Scientist: The target is bacterial pyruvate ferredoxin oxidoreductase: MLELRINGFGGQGSVTLAHLLAQAALENGEQGQALPFFGVERRGAPVRAAVRMSPTTIHAHSQCELPDYVVVMSEKLIGAAVSEGITAIGTVIINAPEAVAVDKHPTWHVDADAMAREAGLFSADGPNINIPLFGAVCRVLNIPQNIMEQTILNKWPGNNGERNLGAAGKAYNTVTQISL

The starting minibinder is: GMVEIKDIDELSPYFDERELEEMRRNYDRVSLHYDAKKDKYYMVVKWQGDRYVYELDSLQDYLNYVRNY

Every structure and binding verdict here comes from computation, not experiment.

The first step is D50W/Y65E. Binder Asp50 forms a salt bridge with target Lys155, and Tyr65 rests against target Pro36, Phe38 and Val47. What happens?

Colleague: Predicted affinity decreases sharply, and no reliable bound structure emerges. Losing the charge pair could matter, as could putting a carboxylate on a hydrophobic patch.

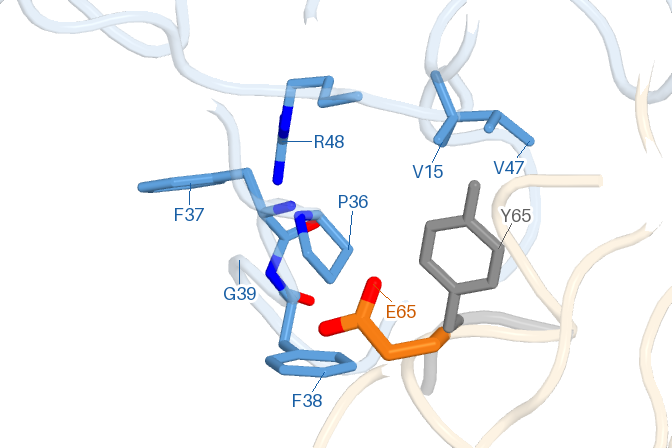
Y65E near target Pro36, Phe38 and Val47, overlaid on the template's pose, with the old side chain gray, the new orange and target residues blue. These views use one predicted model apiece and draw its polar contacts as dashes; only those that persist from model to model count as bonds in the text.

Scientist: What about R18Q/Y54F/Y69R? Binder Arg18 lies against the like-charged target Arg43. Tyr54 touches target Val15 and Pro36 and hydrogen-bonds to His19, while Tyr69 covers target Gly10, Gly11 and Val47, bonding to Gly11's backbone.

Colleague: The predicted effect is strongly negative, leaving the binder's placement uncertain. Phenylalanine lacks the hydroxyl for the His19 bond, and arginine may fit Tyr69's site poorly, but neither is tested alone.

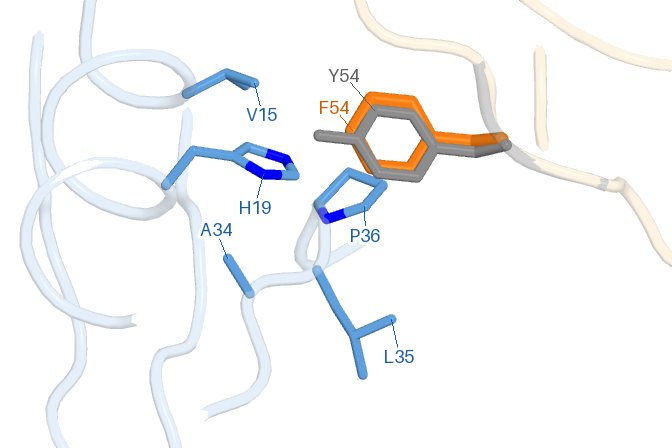
Y54F beside target Val15, His19 and Pro36, overlaid on the template's pose.

Scientist: And Y52T/Y54N? Like its neighbor Tyr54, binder Tyr52 contacts target Val15 and His19. It also hydrogen-bonds to target Thr16 and Lys155.

Colleague: This is predicted to be very damaging, with no dependable docking. Two short side chains probably cannot reach across the surface those rings cover.

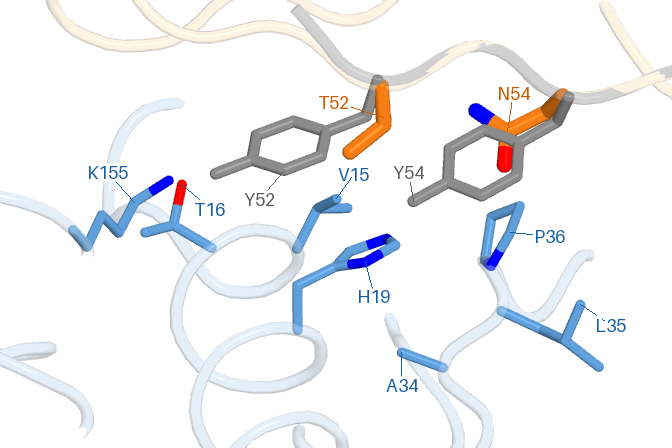
Y52T/Y54N near target Val15, Thr16 and His19, overlaid on the template's pose.

Scientist: Next is W47L/Q48S/Y65H. Binder Trp47 bonds to target Gly11's backbone and touches Gly13, Thr16, Asn128 and Asn130. Gln48 hydrogen-bonds to target Asn128, and Tyr65 sits on the Phe38 patch.

Colleague: Predicted affinity falls steeply, and the complex is unresolved. All three replacements are smaller, so lost packing and reach are plausible causes.

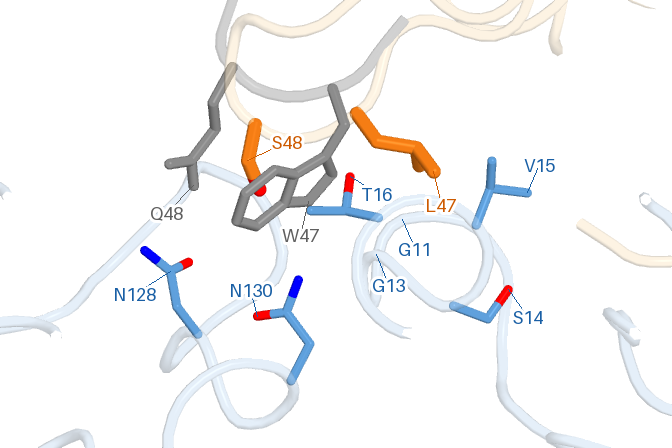
W47L/Q48S near target Gly11, Thr16 and Asn128, overlaid on the template's pose.

Scientist: How does W47D/Y54R/Y65F fare? It replaces the binder's rings at target Gly11, His19 and Phe38.

Colleague: The effect is predicted to be heavily negative, without a trustworthy arrangement. Two aromatic side chains become charged and the third loses its hydroxyl, so the blame cannot be assigned.

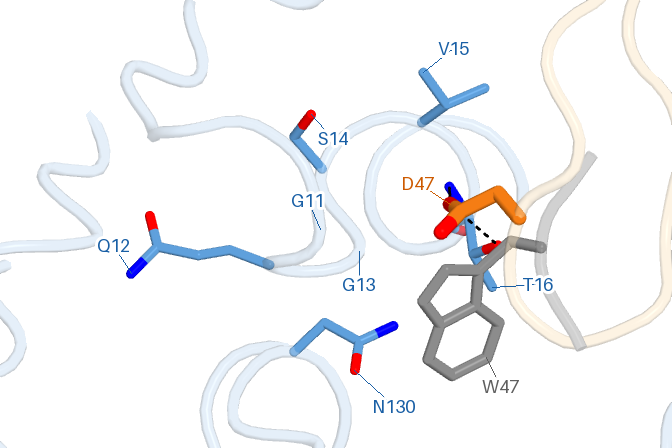
W47D near target Gly13, Val15 and Thr16.

Scientist: Then Y52D/Y54R/N68D. Besides the tyrosines at target His19, it changes binder Asn68, which touches target Arg43 and Ala45 and bonds to the backbone of Arg42 and Gly44.

Colleague: A large decrease in affinity is predicted, and the binder finds no clear position. Aspartate cannot donate hydrogen bonds as asparagine does, and charged residues may cover target Val15 poorly.

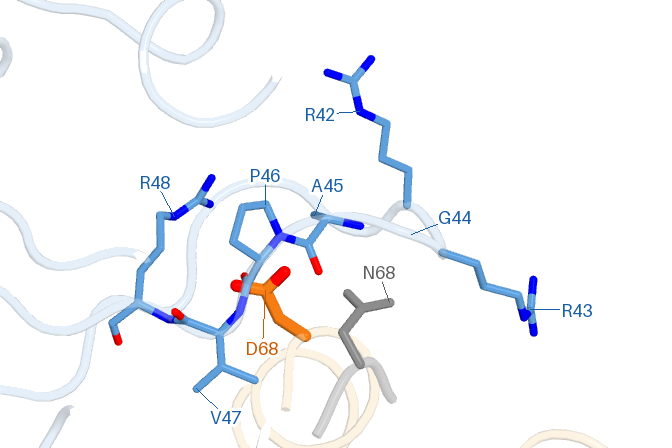
N68D beside target Arg42, Gly44 and Ala45, overlaid on the template's pose.

Scientist: What of R18K/W47Y/D61K? Binder Arg18 adjoins target Arg43, Trp47 bonds to target Gly11, and Asp61 touches target Phe38.

Colleague: It is predicted to be severely damaging. Lys18 makes no lasting contact, while Lys61 still meets Phe38. Tyr47 touches target Gln12, Gly13 and Thr16 but lacks the Gly11 bond. Binder Val45 loses target Val15, Tyr52 its Lys155 bond, and Tyr65 target Val47, suggesting a wider loosening.

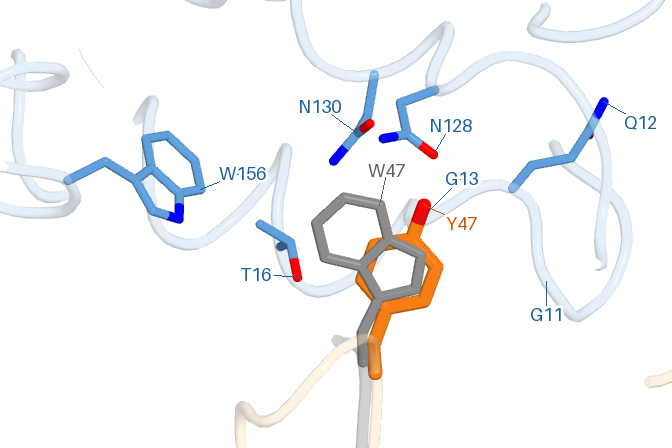
W47Y near target Gln12, Gly13 and Thr16.

Scientist: And W47Y/Q48D, changing the two binder residues that touch target Asn128?

Colleague: Predicted affinity drops greatly, and no convincing complex forms. Tyrosine may replace tryptophan poorly, and aspartate may be too short for glutamine's hydrogen bond.

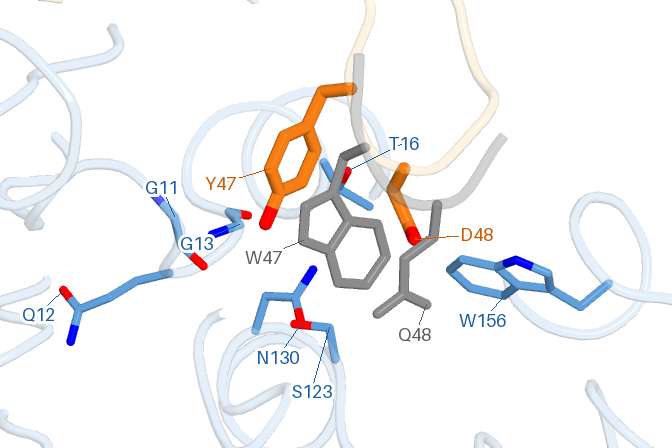
W47Y/Q48D near target Gly13, Thr16 and Asn130.

Scientist: R18M/Q48R changes the binder's contact with target Arg43 and its hydrogen bond to Asn128. What follows?

Colleague: A strongly negative predicted effect, with the docking undetermined. Methionine removes a likely repulsion, so I suspect the bulkier Arg48, though that is only an inference.

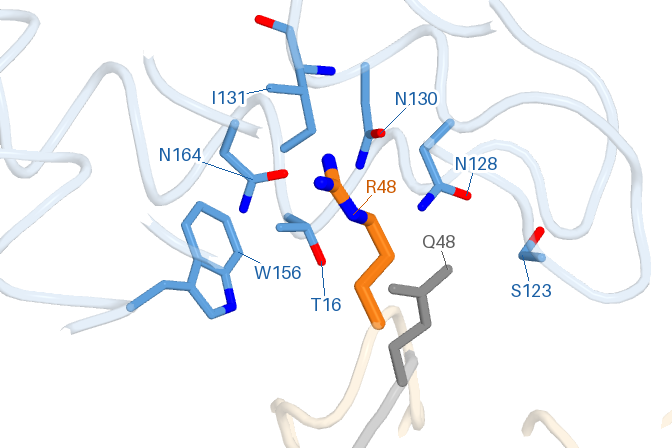
Q48R near target Asn128 and Asn130, overlaid on the template's pose.

Scientist: Now D50Q/Y52L/Y69W. Binder Asp50 and Tyr52 both engage target Lys155, and Tyr69 lies over target Gly10 and Gly11.

Colleague: The combination is predicted to be highly damaging and gives no credible placement. Lys155 would lose both a countercharge and a hydroxyl, and tryptophan might crowd the glycines.

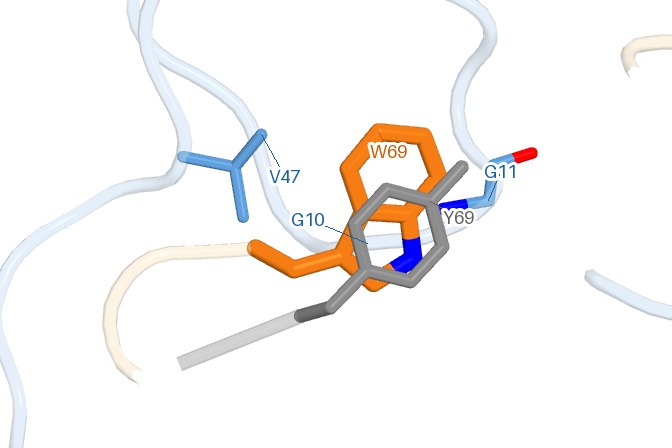
Y69W near target Gly10, Gly11 and Val47, overlaid on the template's pose.

Scientist: What about D50P/Y52W/N68D? That alters those same two partners of Lys155, plus the asparagine bonded to the target backbone.

Colleague: Affinity is predicted to decrease substantially, with the binding mode unsettled. The salt bridge and several hydrogen bonds are at risk, and proline may distort the binder's strand. The starting design remains the template.

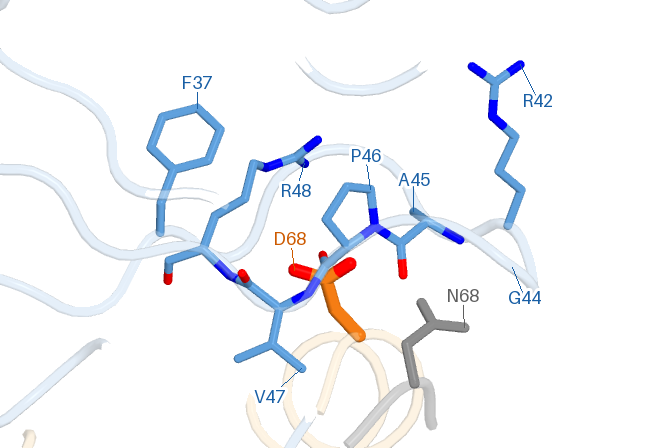
N68D near target Arg42, Gly44 and Ala45, overlaid on the template's pose.

Scientist: Next is R18E/E19R/W47E. Binder Arg18 faces target Arg43, Glu19 has no regular partner, and Trp47 lies along target Gly11, Gly13 and Thr16.

Colleague: Predicted affinity increases, and this becomes the template. Glu18 forms a salt bridge with target Arg43, and Arg19 another with target Glu41. Glu47 touches target Gly13 and Val15, hydrogen-bonding to the backbone of Val15 and Thr16 and to Thr16's side chain. Binder Gln48 gains a bond to target Asn130, and Asn64 reaches target Gly39 and Val40.

Matched charges probably help, and the backbone NH groups at the start of a helix suit a carboxylate. The earlier Asp47 is shorter and came with other substitutions. No one substitution can take the credit here.

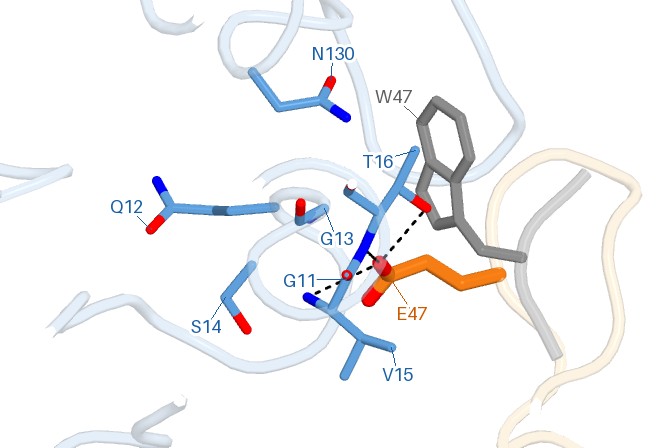
W47E near target Gly13, Val15 and Thr16.

Scientist: On that template, what does L56I/L63F do? Binder Leu56 leans on target Phe38, and Leu63 only grazes target Glu41.

Colleague: The pair is predicted to be advantageous and is carried forward. Ile56 keeps the Phe38 contact, and Phe63 settles against Glu41. Binder Gln60 gains a hydrogen bond to Glu41, while Arg67 and Asn68 add contacts with target Arg42 and Gly44. The larger ring may seat this helix more snugly, though Ile56 could contribute too.

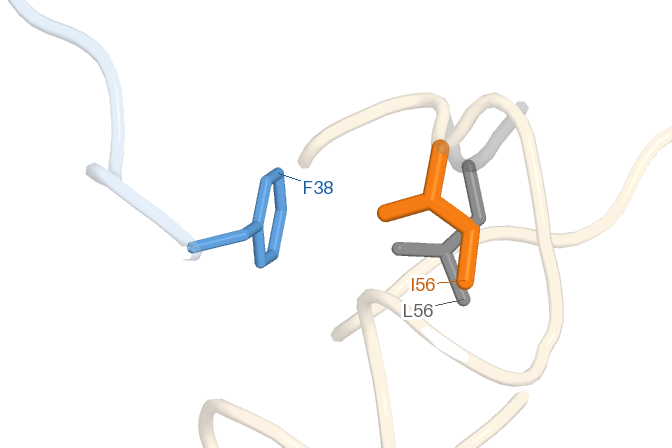
L56I beside target Phe38.

Scientist: And R19D/Y54W/F63L? Binder Arg19 and Phe63 both engage target Glu41, while Tyr54 bonds to target His19 and touches Pro36.

Colleague: Against the template, the predicted effect is strongly negative. Asp19 and Leu63 have no stable partners. Trp54 contacts target Val15, His19, Leu35 and Pro36, but without the hydrogen bond. Binder Gln60 loses its Glu41 bond, Asn64 loses target Val40, and Tyr65 loses Pro36. The extra bulk seemingly cannot offset these losses.

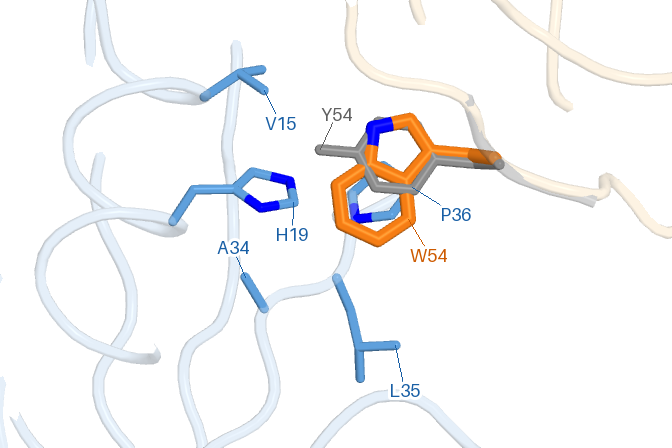
Y54W near target Val15, His19, Leu35 and Pro36.

Scientist: What about R19Q/M43L/F63L? It changes the same two partners of Glu41, plus binder Met43, which rests on target Pro36 and Phe38.

Colleague: Predicted affinity decreases sharply. Leu43 keeps both contacts, but Gln19 and Leu63 make no consistent ones. Binder Asn68 gains contacts with target Arg43 and Ala45, while Asn64 loses target Val40 and Arg67 pulls away from target Arg42 and Arg43. A weaker hold around Glu41 would fit both this step and the previous one.

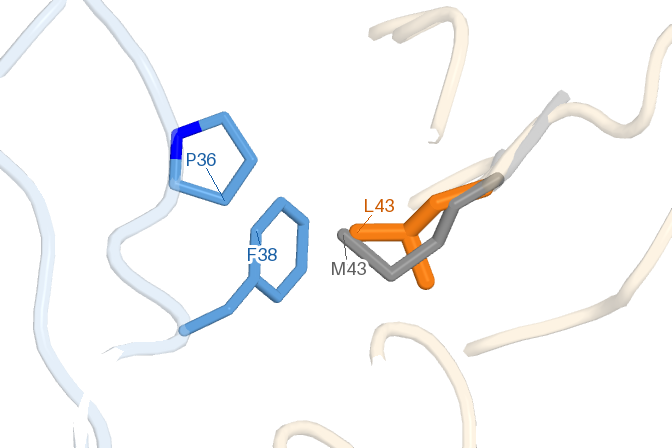
M43L beside target Pro36 and Phe38.

Scientist: Which design is best overall?

Colleague: The one carrying R18E/E19R/W47E/L56I/L63F, predicted to bind far better than the start: GMVEIKDIDELSPYFDEERLEEMRRNYDRVSLHYDAKKDKYYMVVKEQGDRYVYEIDSLQDYFNYVRNY

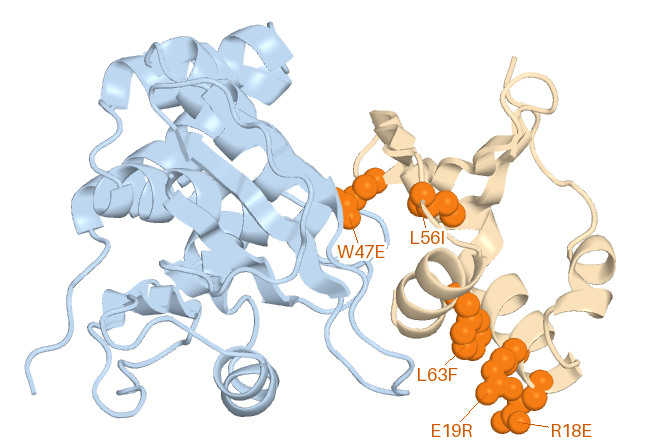
The final complex, with the target pale blue, the binder pale orange and side chains that differ from the start as orange spheres.

Scientist: So what does this target want from a binder?

Colleague: The predictions favor complementary charges: binder Glu18 and Glu22 for target Arg43, Arg19 for Glu41, Arg29 for Asp125, and Asp50 for Lys155. They favor binder Glu47 at the backbone of target Val15 and Thr16, with Gln48 and Asn68 supplying further hydrogen bonds.

For packing, the best design keeps Tyr52 and Tyr54 around target His19, Tyr69 over the glycines, and Met43, Ile56 and Tyr65 on target Phe38, with Phe63 against Glu41. The predictions argue against replacing those tyrosines, removing the charge that meets Lys155, or stripping Glu41 of its partners. Since substitutions always come in groups, each single-position preference remains an inference.